The starting design is a nanobody that sits against the helices of a carboxymuconolactone decarboxylase family protein from Bacteroidota, mainly through its CDR2 and CDR3 loops.

Target sequence: MNNNSLQTFVDEAPEVQKAYAEFIKSLIADKGLDNKTKQLIYIGMKMIADDERAVKMHVLMAKNTGATRDEVKTTVLLGLSVIGMKAVSKYLPLVLESFDEN

Starting nanobody: QVKLEESGGGSVQTGGSLRLTCAASGRLSSGYVVGWFRQAPGKEREFVSGIQLEFLTTGYADSVKGRFTISRDNAKNTVDLQMNSLKPEDTAIYYCAAIYSWNPYEGASKYQYWGQGTQVTVSS

Numbering is sequential along each chain, without an antibody scheme. In CDR2, Phe55 through Thr58 lie along the target's Leu6, Gln17, Ala21, Ile24 and Lys25. In CDR3, Tyr100 rests on target Leu60 and Met61, while Trp102 sits among target residues including Ile28, Tyr42 and His58. All structures here are modelled, and the binding effects estimated from them have not been tested experimentally.

Each mutant makes replacements in the baseline, the best nanobody so far.

## Mutant 1

What do Leu53 to Val and Phe55 to Trp do?

Prediction: The mutant binds more weakly. Trp55 keeps phenylalanine's contacts with target Gln17 and Ile24 and adds Tyr20 and Ile28, while position 53 still only grazes target Leu6. These contacts do not explain the loss.

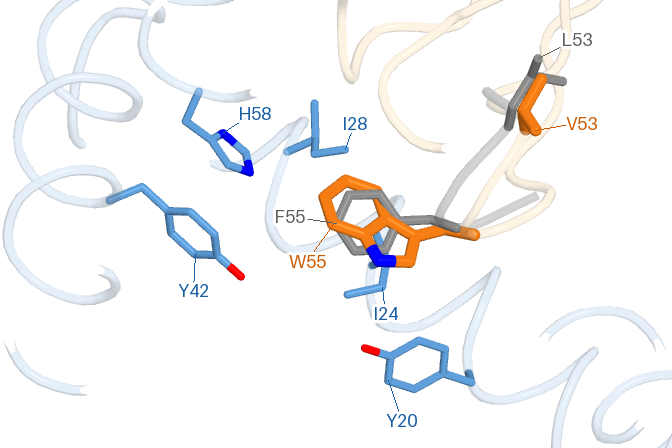
Phe55 to Trp and Leu53 to Val, with old side chains gray, new ones orange, and target residues including Tyr20, Ile24 and Ile28 blue. Each close-up shows one of several predicted models, with close polar atoms joined by dashes; the discussion ignores those that don't recur across predictions.

## Mutant 2

How do Gln52 to Glu and Ser101 to Val fare?

Prediction: They are expected to reduce affinity greatly. Both original residues only brush target Met61, yet the mutant cannot be placed reliably. The new charge or the branched side chain may disturb neighboring loop residues.

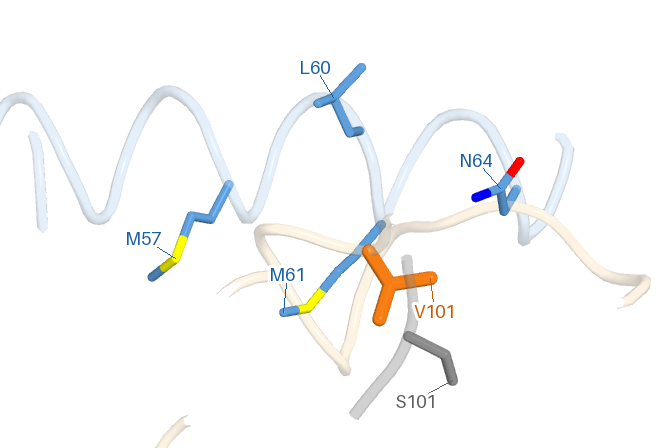
Ser101 to Val, laid onto the baseline pose, near target Met57, Leu60, Met61 and Asn64.

## Mutant 3

What follows from Gly31 to Ile and Tyr100 to Asn?

Prediction: This is a far poorer predicted binder. Ile31 makes fuller contact with target Met57, and Asn100 retains tyrosine's partners, but binder Ile99 loses target Asn64. A small amide probably covers the target's nonpolar Leu60 and Met61 less well than a ring, though losing glycine's flexibility could also matter.

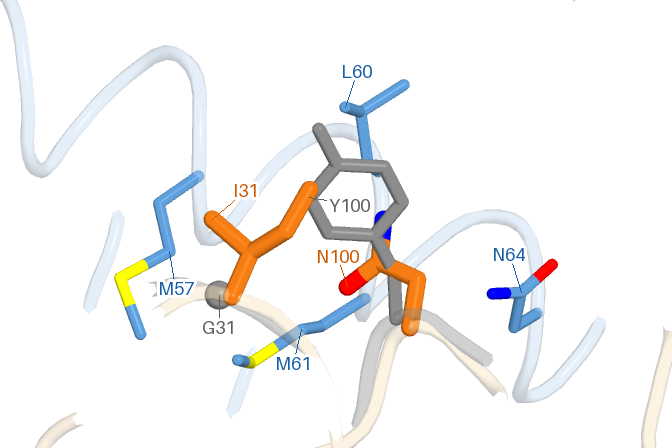
Tyr100 to Asn and Gly31 to Ile beside target Met57, Leu60, Met61 and Asn64.

## Mutant 4

What about Leu56 to Val with Trp102 to Ser?

Prediction: Binding is expected to be much weaker, and no dependable pose emerges. Trp102 had contacted target Ile28, Lys38, Gln39, Tyr42, His58 and Met61 and hydrogen-bonded to Asn35. Serine presumably leaves that space empty, while the shorter Val56 may lose leucine's reach to target Leu6 and Gln17.

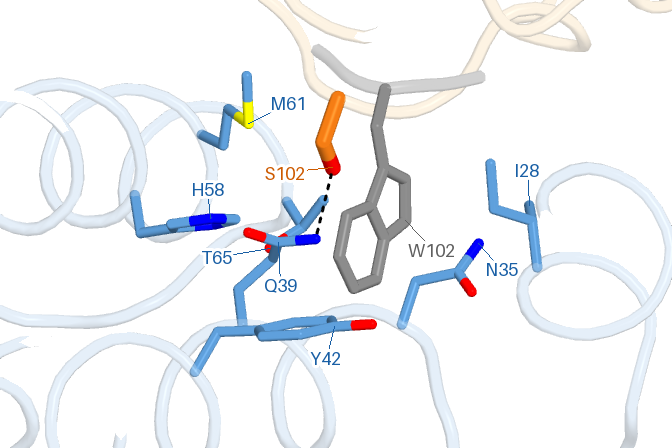
Trp102 to Ser among target Ile28, Asn35, Tyr42, His58 and Met61.

## Mutant 5

How does binding respond to Ser29 to Asp and Tyr100 to Lys?

Prediction: The pair is expected to reduce affinity. Asp29 loses serine's faint touch on target Met57. Lys100 keeps target Leu60 and the backbone hydrogen bond to Asn64 but gives up Met61, suggesting that its flexible carbon chain only partly substitutes for a ring.

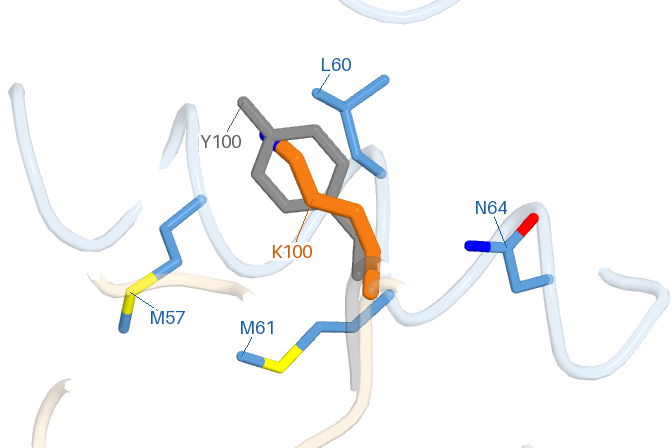
Tyr100 to Lys beside target Leu60, Met61 and Asn64.

## Mutant 6

What happens with Leu56 to Met and Tyr100 to Glu?

Prediction: The mutant binds far more weakly in the model, and its placement is uncertain. A carboxylate probably suits the target's Leu60 and Met61 poorly, although the change at binder position 56 may contribute.

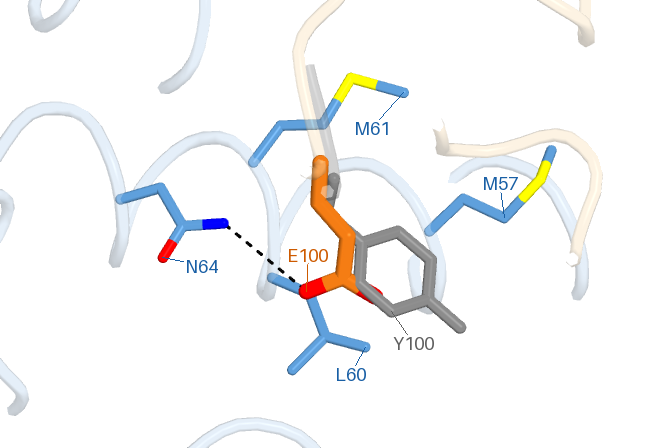
Tyr100 to Glu near target Met57, Leu60 and Met61.

## Mutant 7

Do Leu53 to Glu and Lys110 to Leu change binding?

Prediction: They give a poorer predicted binder. Position 53 remains marginal, now skimming target Asn3 as well as Leu6, and position 110 has no lasting target contact before or after. The contacts offer no clear cause.

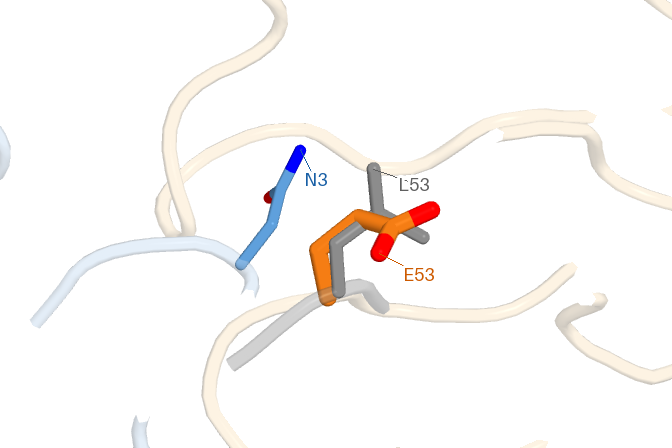
Leu53 to Glu near target Asn3.

## Mutant 8

What is the effect of Phe55 to His and Leu56 to Lys?

Prediction: Expected affinity falls sharply, with no reliable bound arrangement. The original side chains lay against target Ile24 and Leu6, respectively, so making both more polar plausibly weakens the hydrophobic footing of CDR2.

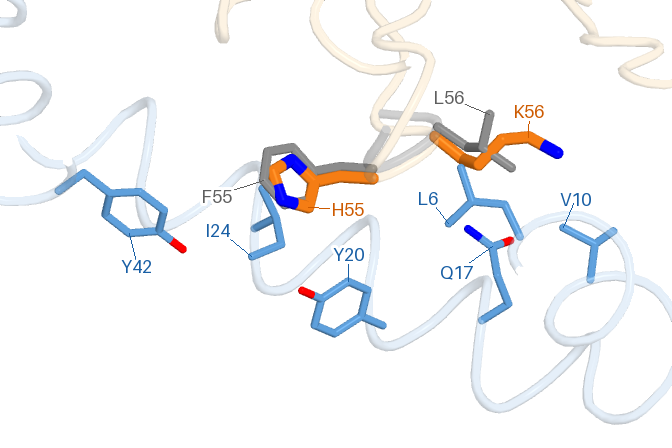
Phe55 to His and Leu56 to Lys with target Leu6, Gln17, Tyr20 and Ile24.

## Mutant 9

Where do Gly31 to Arg and Tyr100 to Val lead?

Prediction: The mutant is predicted to bind much more weakly, and its pose is unresolved. Valine is nonpolar but may be too short to cover target Leu60 and Met61. Arginine may also crowd the spot where glycine approached target Met57.

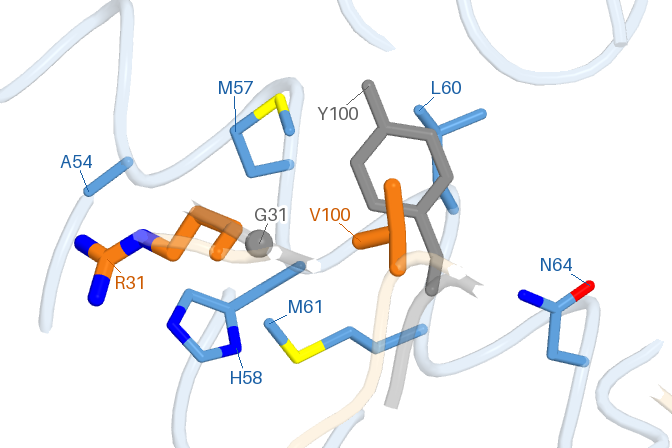
Tyr100 to Val and Gly31 to Arg near target Met57, Leu60, Met61 and Asn64.

## Mutant 10

How does Tyr100 to Asn fare alongside Trp102 to His?

Prediction: This is a much poorer predicted binder, without a trustworthy pose. Both large CDR3 aromatics become smaller and more polar, probably removing much of the packing around target Met61, which both had touched.

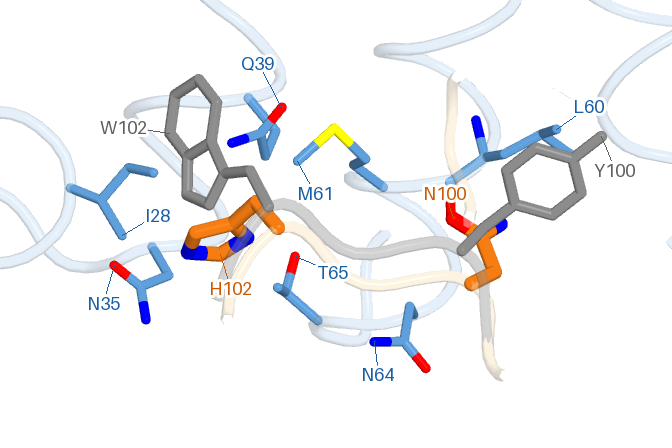
Trp102 to His and Tyr100 to Asn with target Ile28, Asn35, Leu60 and Met61.

## Mutant 11

What comes of Thr57 to Asn and Lys110 to Phe?

Prediction: They are expected to reduce affinity substantially, and the model finds no convincing placement. Asparagine lacks threonine's methyl group and may fit less well against target Ala21, Ile24 and Lys25. Lys110 made no stable target contact, but replacing it could affect CDR3 indirectly.

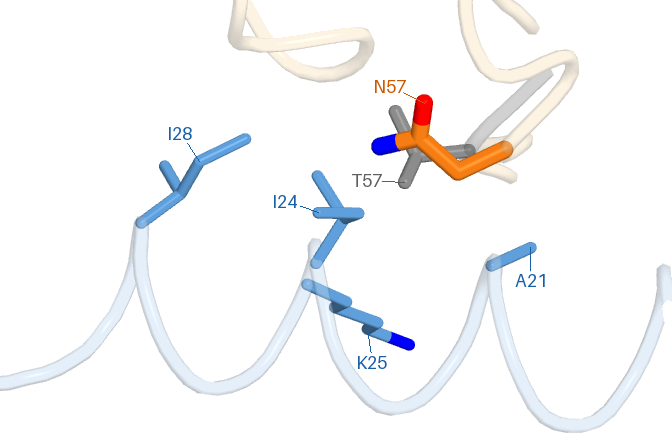
Thr57 to Asn beside target Ala21, Ile24 and Lys25.

## Mutant 12

What do Phe55 to Tyr and Thr57 to Val do?

Prediction: The mutant is predicted to bind more tightly and becomes the baseline. Tyr55 stays on target Ile24, loses the backbone bond to Gln17, and reaches Met57 and His58, hydrogen-bonding to the latter. Val57 swaps threonine's hydroxyl for a methyl and stays against target Ile24 and Lys25. Either the new hydrogen bond or the more nonpolar packing could explain the gain.

Binder Glu54 also gains a hydrogen bond to the target's Met1 backbone and a salt bridge to Arg53. That bridge appears in mutants 3 and 5 too, so it does not guarantee improvement.

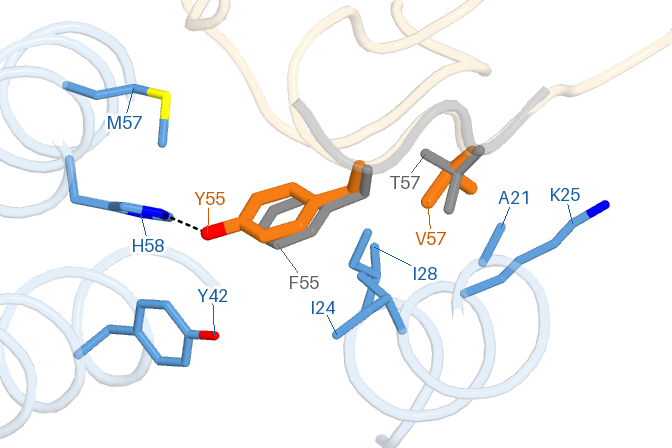
Phe55 to Tyr and Thr57 to Val with target Ile24, Lys25, Met57 and His58.

## Mutant 13

How do Ser30 to Tyr and Thr58 to Tyr affect this baseline?

Prediction: Modelled binding is far weaker. Tyr30 trades serine's hydrogen bond to target Arg53 for one to Asn3 and lies against Asn3, Leu6 and Arg53. Position 58 loses its backbone bond to target Lys25, and binder Glu54 loses its bond to target Met1. The bulky rings may displace CDR2.

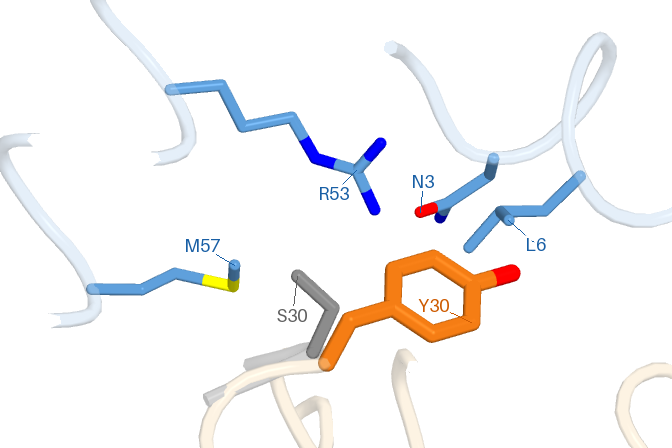
Ser30 to Tyr near target Asn3, Leu6, Arg53 and Met57.

## Mutant 14

What if Thr58 to Tyr is paired with Val57 to Ile?

Prediction: The combination is expected to reduce affinity. Ile57 keeps valine's contacts with target Ile24 and Lys25, but the hydrogen bonds to target Lys25 and Met1 vanish again. The repetition points toward Tyr58, though it is never tried alone.

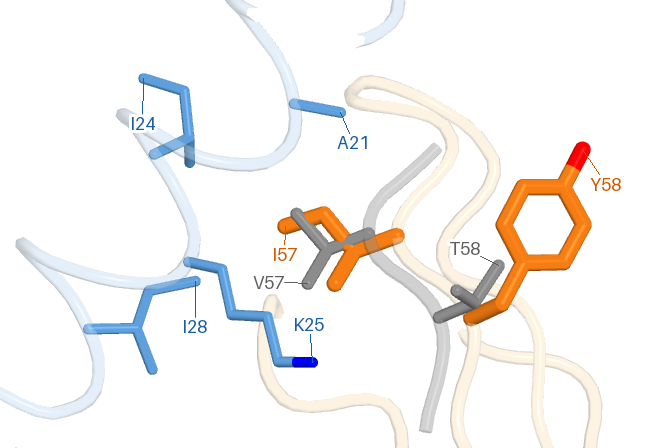
Val57 to Ile and Thr58 to Tyr beside target Ala21, Ile24, Lys25 and Ile28.

## Mutant 15

What happens with Tyr32 to Leu and Glu54 to Tyr?

Prediction: They are expected to enhance affinity, and both join the baseline. Tyr54 gives up glutamate's salt bridge and hydrogen bond, but packs against target Arg53 as well as Met1 and Met57. A ring may suit two methionines and arginine's long side chain better than a charge does. Binder Ser30 also gains a hydrogen bond to target Asn3. Position 32 has no persistent target contact in either form, but could influence loop shape.

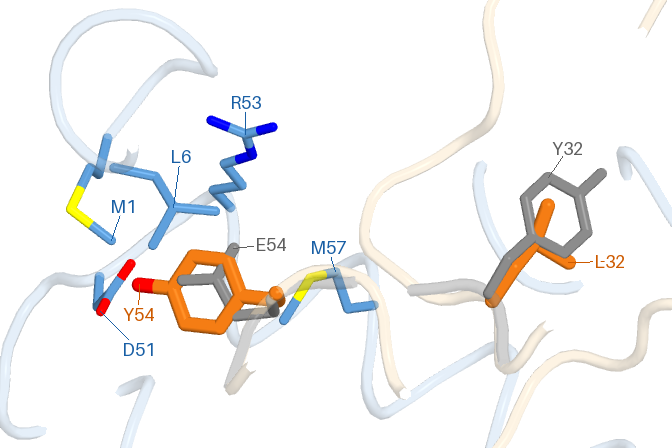
Glu54 to Tyr and Tyr32 to Leu with target Met1, Arg53 and Met57.

## Mutant 16

What follows from Gln52 to Arg and Trp102 to Phe?

Prediction: This is a far poorer predicted binder. Phe102 stays against target Ile28 and Lys38 but loses Tyr42, His58, Met61 and the hydrogen bond to Asn35, consistent with a smaller ring lacking tryptophan's NH. Arg52 makes only glancing contacts, including target His58, and may interfere with binder Tyr55, whose hydrogen bond there disappears.

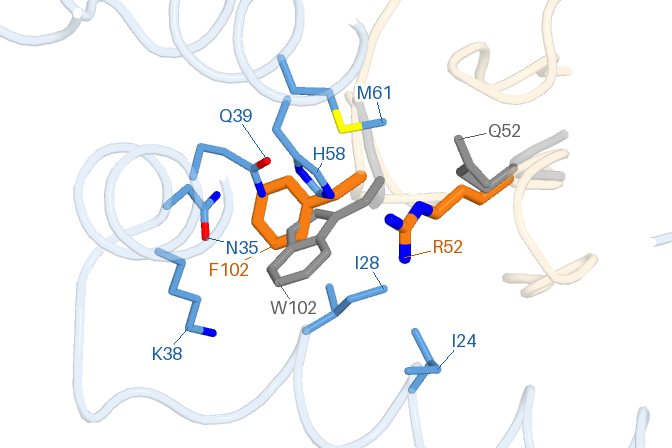
Trp102 to Phe and Gln52 to Arg among target Ile28, Asn35, Lys38, His58 and Met61.

## The final design

The best design is mutant 15, carrying Tyr32 to Leu, Glu54 to Tyr, Phe55 to Tyr and Thr57 to Val. It is a far better predicted binder than the start, with moderate confidence in its modelled interface.

Final nanobody: QVKLEESGGGSVQTGGSLRLTCAASGRLSSGLVVGWFRQAPGKEREFVSGIQLYYLVTGYADSVKGRFTISRDNAKNTVDLQMNSLKPEDTAIYYCAAIYSWNPYEGASKYQYWGQGTQVTVSS

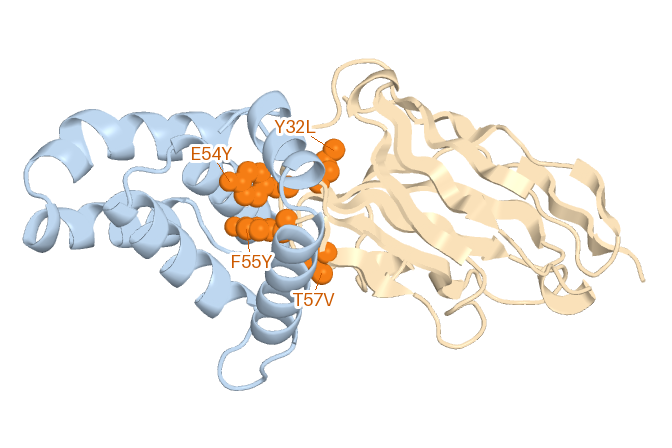
The final complex, with the target pale blue, the binder pale orange and side chains that differ from the start as orange spheres.

## What this target wants

In CDR3, the predictions favor keeping large aromatics: Trp102 to span target Ile28, Tyr42, His58 and Met61 while bonding to Asn35, and Tyr100 to cover target Leu60. In CDR2, they favor Tyr54 against target Met1, Arg53 and Met57, and Tyr55 between target Ile24 and His58. Next come nonpolar Leu56 by target Gln17, compact Val57 on target Ala21, Ile24 and Lys25, and Thr58 with its backbone bond to that lysine.

Because the replacements come in pairs, these individual preferences are inferences. On that basis, the predictions argue against shrinking or charging the CDR3 aromatics, putting charged or amide side chains at binder positions 56 and 57, adding charge at 52, or placing a bulky ring at 58.